The target is a PRC-barrel domain-containing protein from Sphingomonas: MSDTPETNSLLVTARVDGLKVRSRDGDSLGQVQAFMVEKGSGRTLYAVLSLGGFLGMGKSYYPLPFELIAYDATGDDYVVTIDRRVLEGGPSWASNAPEFTQAYADRVSNYYGLSAARVDRVPLA

The starting binder is a nanobody (VHH): EVQLVESGGGLVQPGGSLRLSCAASGFKLRFYSMSWVRQAPGKGLEWIGRILVNGSPQYNPSLKSLVTISRDNSKNTLYLQMNSLRAEDTATYYCARERLALVDPDSPALTYMDYWGQGTTVTVSS

Folding the sequences together gives this model.
Amino acid sequence: MSDTPETNSLLVTARVDGLKVRSRDGDSLGQVQAFMVEKGSGRTLYAVLSLGGFLGMGKSYYPLPFELIAYDATGDDYVVTIDRRVLEGGPSWASNAPEFTQAYADRVSNYYGLSAARVDRVPLA
Amino acid sequence: EVQLVESGGGLVQPGGSLRLSCAASGFKLRFYSMSWVRQAPGKGLEWIGRILVNGSPQYNPSLKSLVTISRDNSKNTLYLQMNSLRAEDTATYYCARERLALVDPDSPALTYMDYWGQGTTVTVSS
Repeated sequence: MSDTPETNSLLVTARVDGLKVRSRDGDSLGQVQAFMVEKGSGRTLYAVLSLGGFLGMGKSYYPLPFELIAYDATGDDYVVTIDRRVLEGGPSWASNAPEFTQAYADRVSNYYGLSAARVDRVPLA
Repeated sequence: EVQLVESGGGLVQPGGSLRLSCAASGFKLRFYSMSWVRQAPGKGLEWIGRILVNGSPQYNPSLKSLVTISRDNSKNTLYLQMNSLRAEDTATYYCARERLALVDPDSPALTYMDYWGQGTTVTVSS
């Protein structure tokens, strides 16, 4: 079993090491485990984030559309630009990485609302 | 405290161009997706477009050829460039900060605007 999705017909998986991830508030969240790059375009489409559990056990892995992280050269790290609860409610795995079919990739992007007009849910406050 | 202040509105002739600014304070613009929204007199809100954290813009298809959204992270300022303005573009223009939230634990997260500016008024008239 693998904790990182394998390269497939759509995406190249590039495992990485030592790339730290924090929240917008500066809290350490974990690390980037891999980037997933579209074969046809060469564009990075997702980052697989490894968020630590208690004492390093119970890690979970979260595919995050690349549009939702920002590299910060000052700290040489990445910033997750959504709230932690939103990330934790999204697609994830503990030990059995999914195959990143087009259907799975579309579900990830749809969860994060990356294609719809936003005005119809304007909060009053 | 979070504040958004639009500027650059005014009277412009049909066919003209105008660039609106949205100065942000209390947060770093580069870490948030941002939207422009307008409201014509007597009408509802109309979404113009957004700029994602990675700098990629998305536009309302009906306005795509007329507008360009950009930002300058060093000035913490969002911009809306409008060209070939028409009388129907008369409106109050707002910038808004986006946030994703879980509304229903069984549904995808939804984007909403948690902070809005006061707006800047654009009038297109001869």

Residues are numbered sequentially along each chain, not by an antibody scheme. The binder's CDR1 lies against target loop residue R24 and the strands carrying A70 and V79. CDR2 meets target E67 and T81, while CDR3 reaches target D83 and the helical residues V86, Y111 and Y112.

Every structure and outcome here is a computer prediction, and nothing is measured in the lab. Each round makes a mutation in the parent sequence, the best design so far.

## Round 1: L52→F

Problem: Binder L52, in CDR2, rests against target E67. What does L52→F do?

Solution: It is predicted to boost binding, and it enters the parent sequence. F52 keeps the E67 contact and also reaches target L114, probably because the broad ring spans both residues.

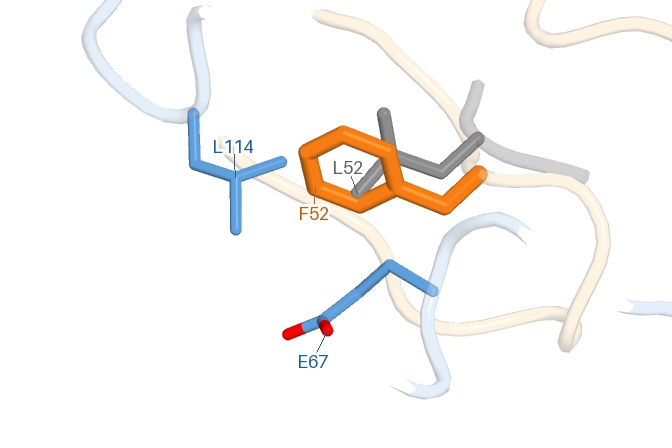
L52→F with target E67 and L114; close-ups show the old side chain in gray, the new one in orange and target residues in blue. Each close-up shows one of several predicted models, with close polar atoms joined by dashes; the discussion ignores those that don't recur across predictions.

## Round 2: F31→H

Problem: Binder F31, in CDR1, sits among target R24, A70, V79 and T81. How does F31→H fare?

Solution: Predicted affinity decreases sharply, so F31 stays. The variant cannot be placed reliably on the target. Histidine is likely too polar for this largely nonpolar patch.

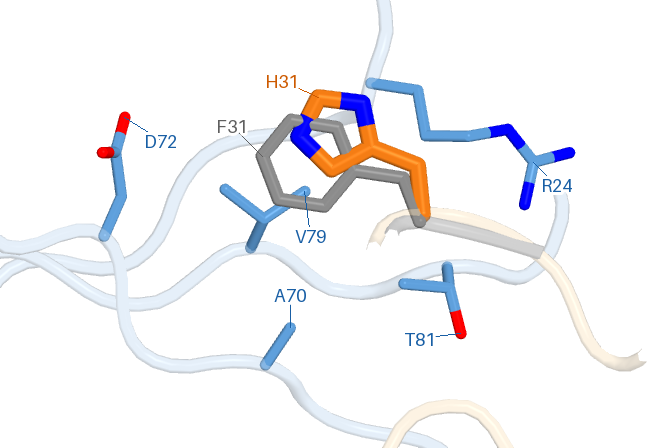
F31→H laid onto the earlier design's pose, with target R24, A70, D72, V79 and T81.

## Round 3: A109→P

Problem: Binder A109, in CDR3, shares a backbone hydrogen bond with target Y111. What follows from A109→P?

Solution: The modelled interaction gets stronger, and P109 is carried forward. The hydrogen bond goes, but the ring nestles against target V86 and Y111. Binder L102 and P108 leave Y111, L102 meets target R85, and binder R99 is no longer near the like charge of target R24. Proline may stiffen the loop in a better-fitting shape.

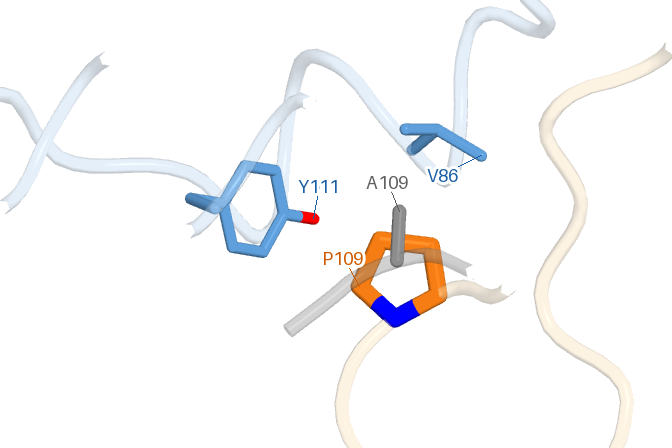
A109→P with target V86 and Y111.

## Round 4: V53→P

Problem: Binder V53, in CDR2, touches target L68, A70 and T81 and forms a backbone hydrogen bond with E67. What is the effect of V53→P?

Solution: The variant is expected to be a stronger binder and becomes the parent sequence. P53 keeps only L68 and T81, so contacts do not explain the gain. A more rigid CDR2 is one possibility.

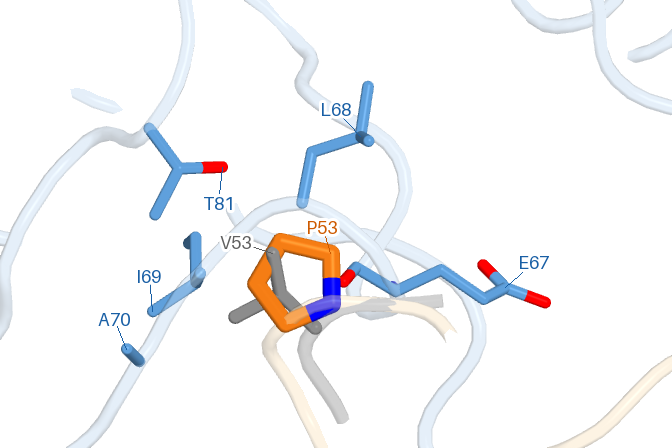
V53→P with target E67, L68, I69, A70 and T81.

## Round 5: P109→K

Problem: Binder P109 lies against target V86 and Y111. What happens with P109→K?

Solution: The modelled interaction gets much weaker, and P109 stays. Lysine touches Y111 but loses V86. A flexible, charged chain probably replaces neither proline's compact nonpolar surface nor its hold on the backbone.

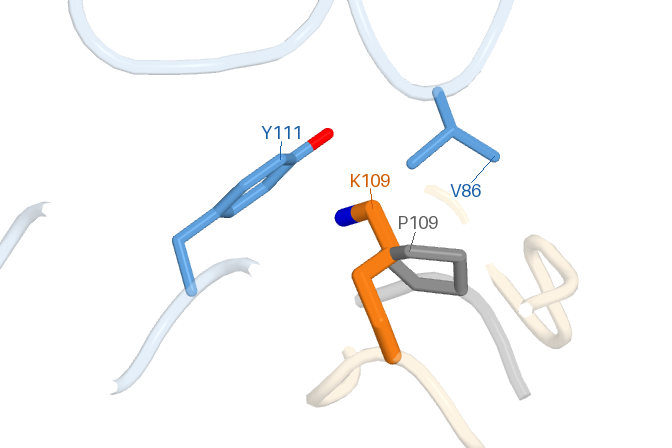
P109→K with target V86 and Y111.

## Round 6: P53→M

Problem: Binder P53 contacts target L68 and T81. How does P53→M compare?

Solution: It is predicted to diminish binding and is dropped. M53 adds target I69, A70, V79 and V80, plus a backbone hydrogen bond to E67. Elsewhere, binder F31 loses target T81, binder R99 loses its salt bridge to target D83, and binder L100 trades target V86 for I82. The longer side chain seems to gain locally while unsettling the other loops.

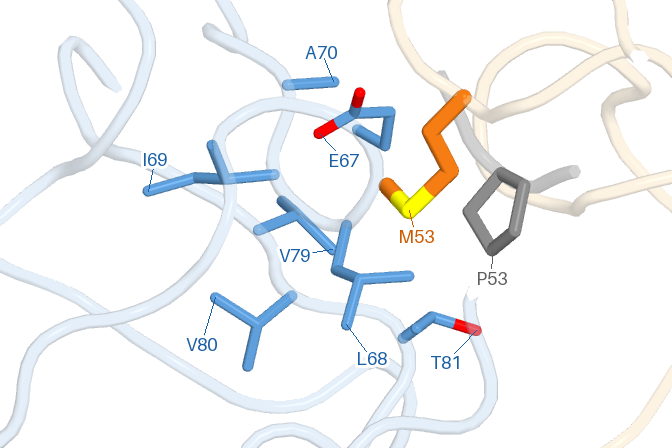
P53→M with target E67 to A70 and V79 to T81.

## Round 7: F52→M

Problem: Binder F52 spans target E67 and L114. What does F52→M change?

Solution: Predicted affinity decreases, so the parent sequence stands. Methionine touches E67 but misses L114, as the original leucine does. A slender chain apparently covers this surface less well than a ring.

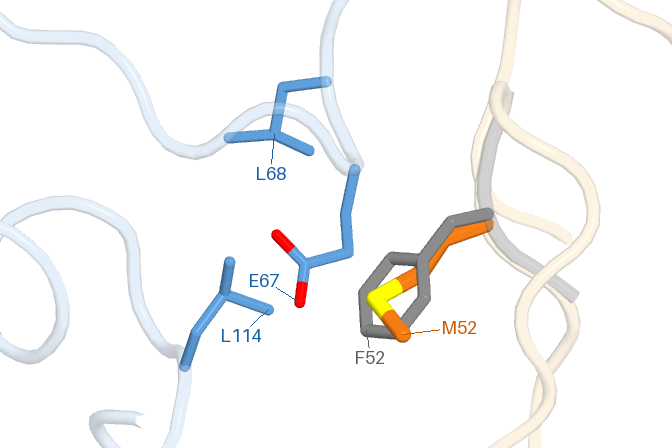
F52→M with target E67, L68 and L114.

## Round 8: F52→R

Problem: Binder F52 lies beside the target's acidic E67 and nonpolar L114. What comes of F52→R?

Solution: This variant is expected to be a far weaker binder and is set aside. Its placement is too uncertain to read contacts from. Although arginine could in principle pair with E67, the position seems to need nonpolar packing instead.

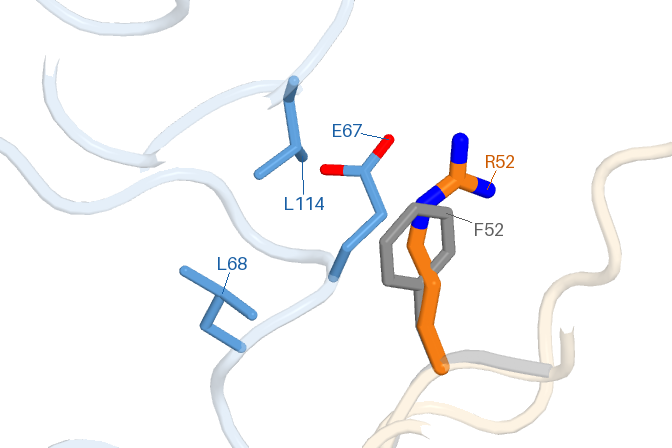
F52→R laid onto the earlier design's pose, with target E67, L68 and L114.

## Round 9: N54→I

Problem: Binder N54, in CDR2, touches target F66 and E67, with a backbone hydrogen bond to E67. How does N54→I fare?

Solution: The modelled interaction gets far weaker, and N54 stays. Isoleucine makes the same contacts, which leaves the loss unexplained. Asparagine may support a turn that a β-branched residue adopts poorly.

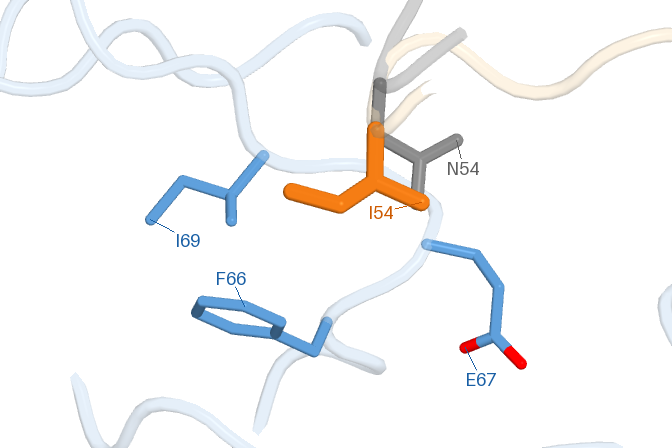
N54→I with target F66, E67 and I69.

## Round 10: P109→L

Problem: The ring of binder P109 meets target V86 and Y111. What does P109→L do?

Solution: Predicted affinity decreases steeply, and the mutation is discarded. Leucine keeps both partners, but binder L102 loses target R85 and V86. Nonpolar character alone appears insufficient, perhaps because proline also positions the rest of CDR3.

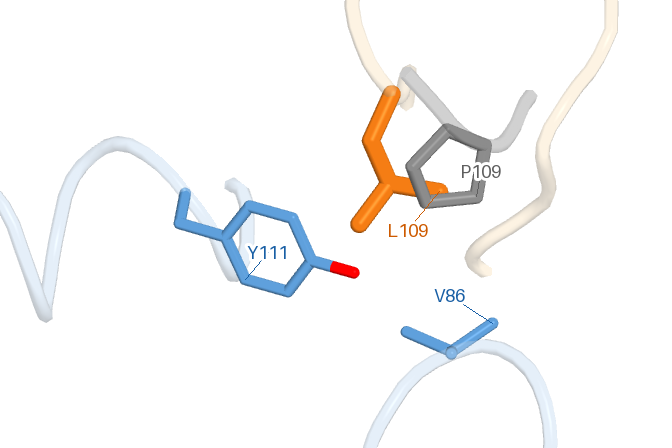
P109→L with target V86 and Y111.

## Round 11: F52→I

Problem: Binder F52 rests on target E67 and L114. What follows from F52→I?

Solution: A weaker binder is expected, so F52 remains. Isoleucine reaches both residues, but the nanobody shifts, parting binder N54 from target F66 and binder L102 from target R85. The shorter, branched side chain may reach L114 only at a cost elsewhere.

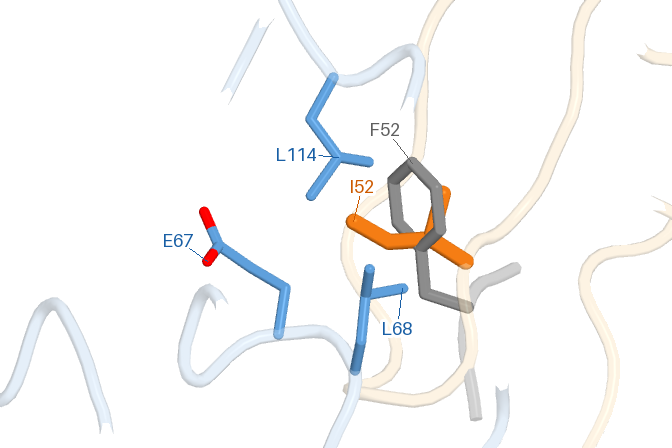
F52→I with target E67, L68 and L114.

## Round 12: F52→W

Problem: With binder F52 still against target E67 and L114, what is the effect of F52→W?

Solution: Predicted affinity is about the same, and the parent sequence keeps F52. Tryptophan retains both contacts and adds target L68, while binder Y32 gains a hydrogen bond to target R24. Either aromatic ring seems to suffice, with no evident benefit from the additions.

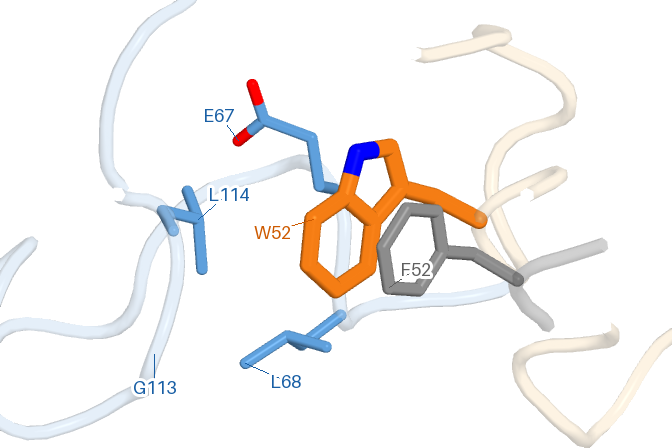
F52→W with target E67, L68, G113 and L114.

## Round 13: P109→Y

Problem: Binder P109 sits against target V86 and Y111. How does P109→Y compare?

Solution: It is predicted to diminish binding greatly, so proline stays. Tyrosine touches both residues and hydrogen-bonds to Y111, yet binder L102 comes away from target R85 and V86. The new bond probably cannot offset a disturbed loop.

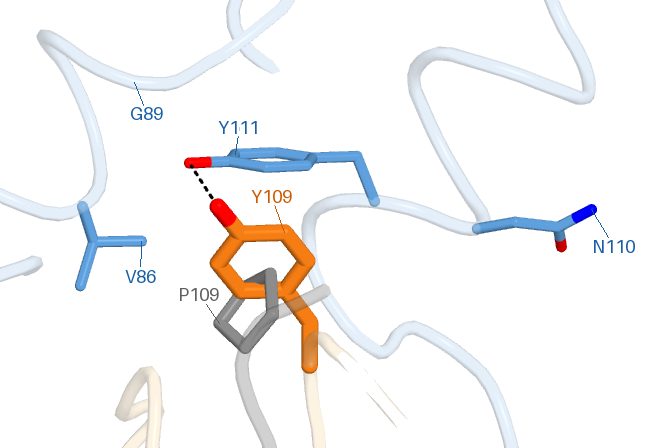
P109→Y, with the old binder laid onto the new pose, beside target V86, G89, N110 and Y111.

## Round 14: N54→D

Problem: Binder N54 contacts target F66 and E67 and bonds to the E67 backbone. What happens with N54→D?

Solution: The variant is expected to be a much weaker binder and is not kept. The local contacts persist, but the nanobody shifts. Aspartate resembles asparagine in shape, so repulsion from the negative E67 is a plausible cause, though charge cannot account for the isoleucine result.

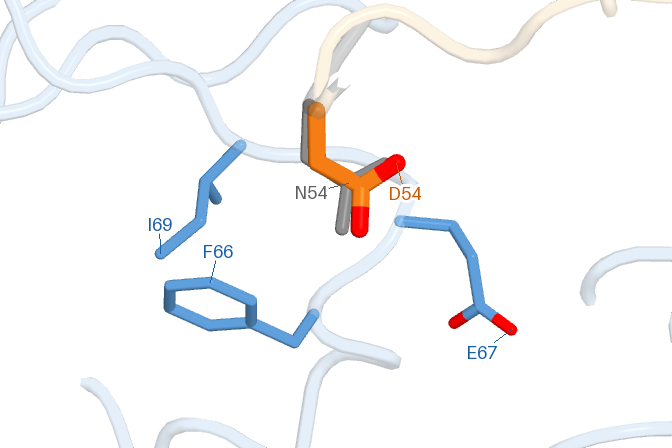
N54→D with target F66, E67 and I69.

## Round 15: L100→I

Problem: Binder L100, in CDR3, lies against target V86 and Y112. What does L100→I change?

Solution: The modelled interaction holds roughly steady, and L100 stays. Isoleucine touches target L68 and I82 instead, apparently an even trade of nonpolar contacts.

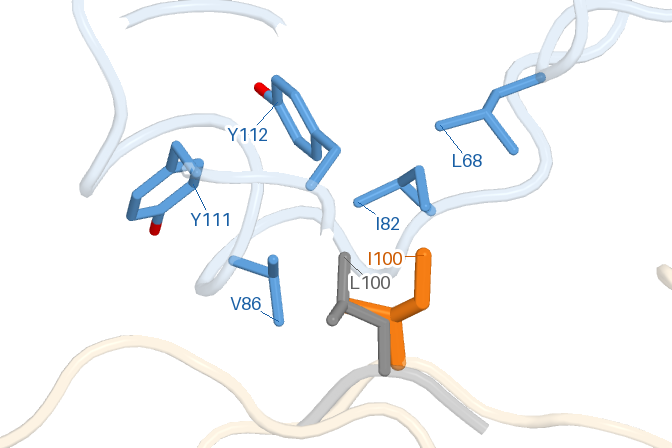
L100→I with target L68, I82, V86, Y111 and Y112.

## Round 16: F52→D

Problem: Binder F52 covers target E67 and L114. What comes of F52→D?

Solution: Predicted affinity decreases greatly, leaving the parent sequence unchanged. No dependable arrangement of the complex emerges. Aspartate removes the ring and would put a negative charge near E67, and both changes likely hurt.

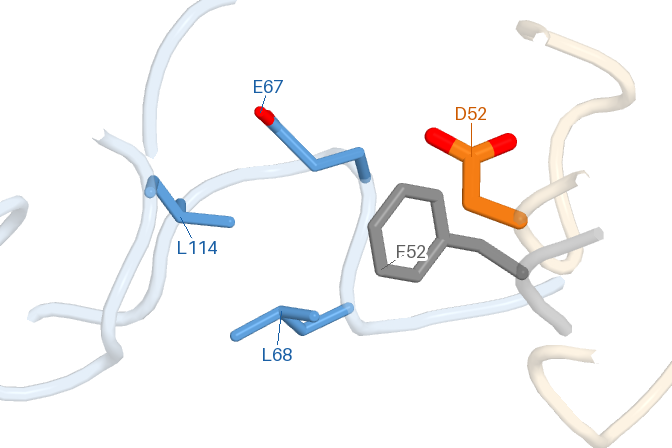
F52→D laid onto the earlier design's pose, with target E67, L68 and L114.

## Round 17: P53→N

Problem: Binder P53 leans on target L68 and T81. How does P53→N fare?

Solution: The modelled interaction gets much weaker, and P53 is retained. Asparagine keeps both contacts and hydrogen-bonds to the target I69 backbone. Binder F31 gains target D72 but loses T81 and its hydrogen bond to R24. Binder N54 loses target F66, and binder L100 gains target I82. A more flexible, polar residue here may unseat its neighbours.

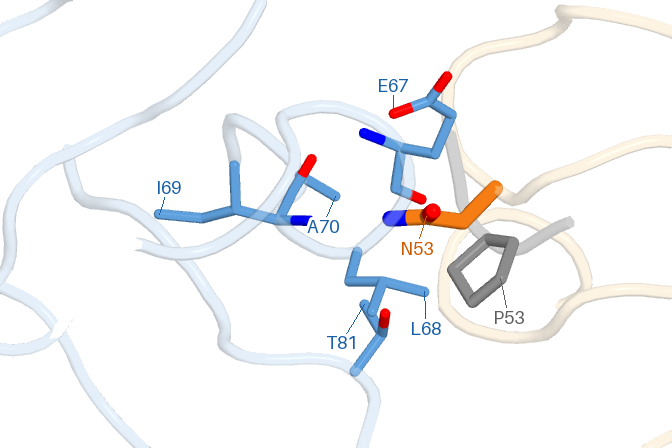
P53→N with target E67, L68, I69, A70 and T81.

## Round 18: L102→F

Problem: Binder L102, in CDR3, touches target R85 and V86. What does L102→F do?

Solution: Predicted binding is essentially unchanged, so L102 stays. Phenylalanine keeps the same partners, and binder W116 gains a contact with target V122. There seems to be room for a ring, but no need for one.

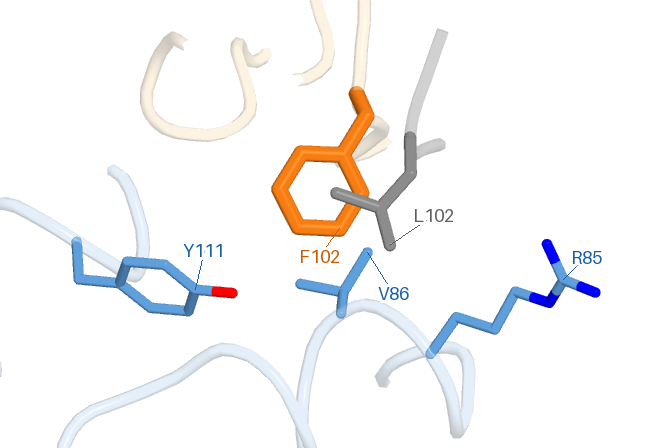
L102→F with target R85, V86 and Y111.

## The resulting design

The best design carries L52→F, A109→P and V53→P, and it is expected to be a far stronger binder than the starting nanobody. Its interface is predicted with confidence.

Final sequence: EVQLVESGGGLVQPGGSLRLSCAASGFKLRFYSMSWVRQAPGKGLEWIGRIFPNGSPQYNPSLKSLVTISRDNSKNTLYLQMNSLRAEDTATYYCARERLALVDPDSPPLTYMDYWGQGTTVTVSS

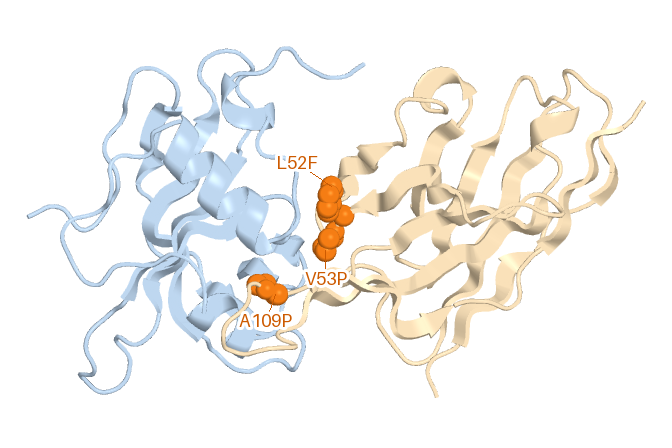
The whole final complex, with the target in pale blue, the binder in pale orange and side chains that differ from the start as orange spheres.

## What this target wants

The predictions favor aromatic rings at binder positions 31 and 52. Phenylalanine at 31 suits the patch of target R24, A70, V79 and T81, where histidine does poorly. At 52, phenylalanine or tryptophan spans target E67 and L114; aliphatic side chains do less well, and either charge does far worse.

They also favor proline at binder 53, against target L68 and T81, and at binder 109, against target V86 and Y111, probably for loop shape as well as packing. Binder 54, beside target F66 and E67, prefers asparagine to isoleucine or aspartate. Binder 100 and 102 supply nonpolar contacts near target V86 and tolerate the hydrophobic replacements tried. Binder R30 and R99 form salt bridges with target D72 and D83, though no mutation tests them.

By these predictions, avoid charge at 52, an acid at 54 and larger side chains in place of either proline. An added contact or hydrogen bond is of little use when the rest of the interface loosens around it.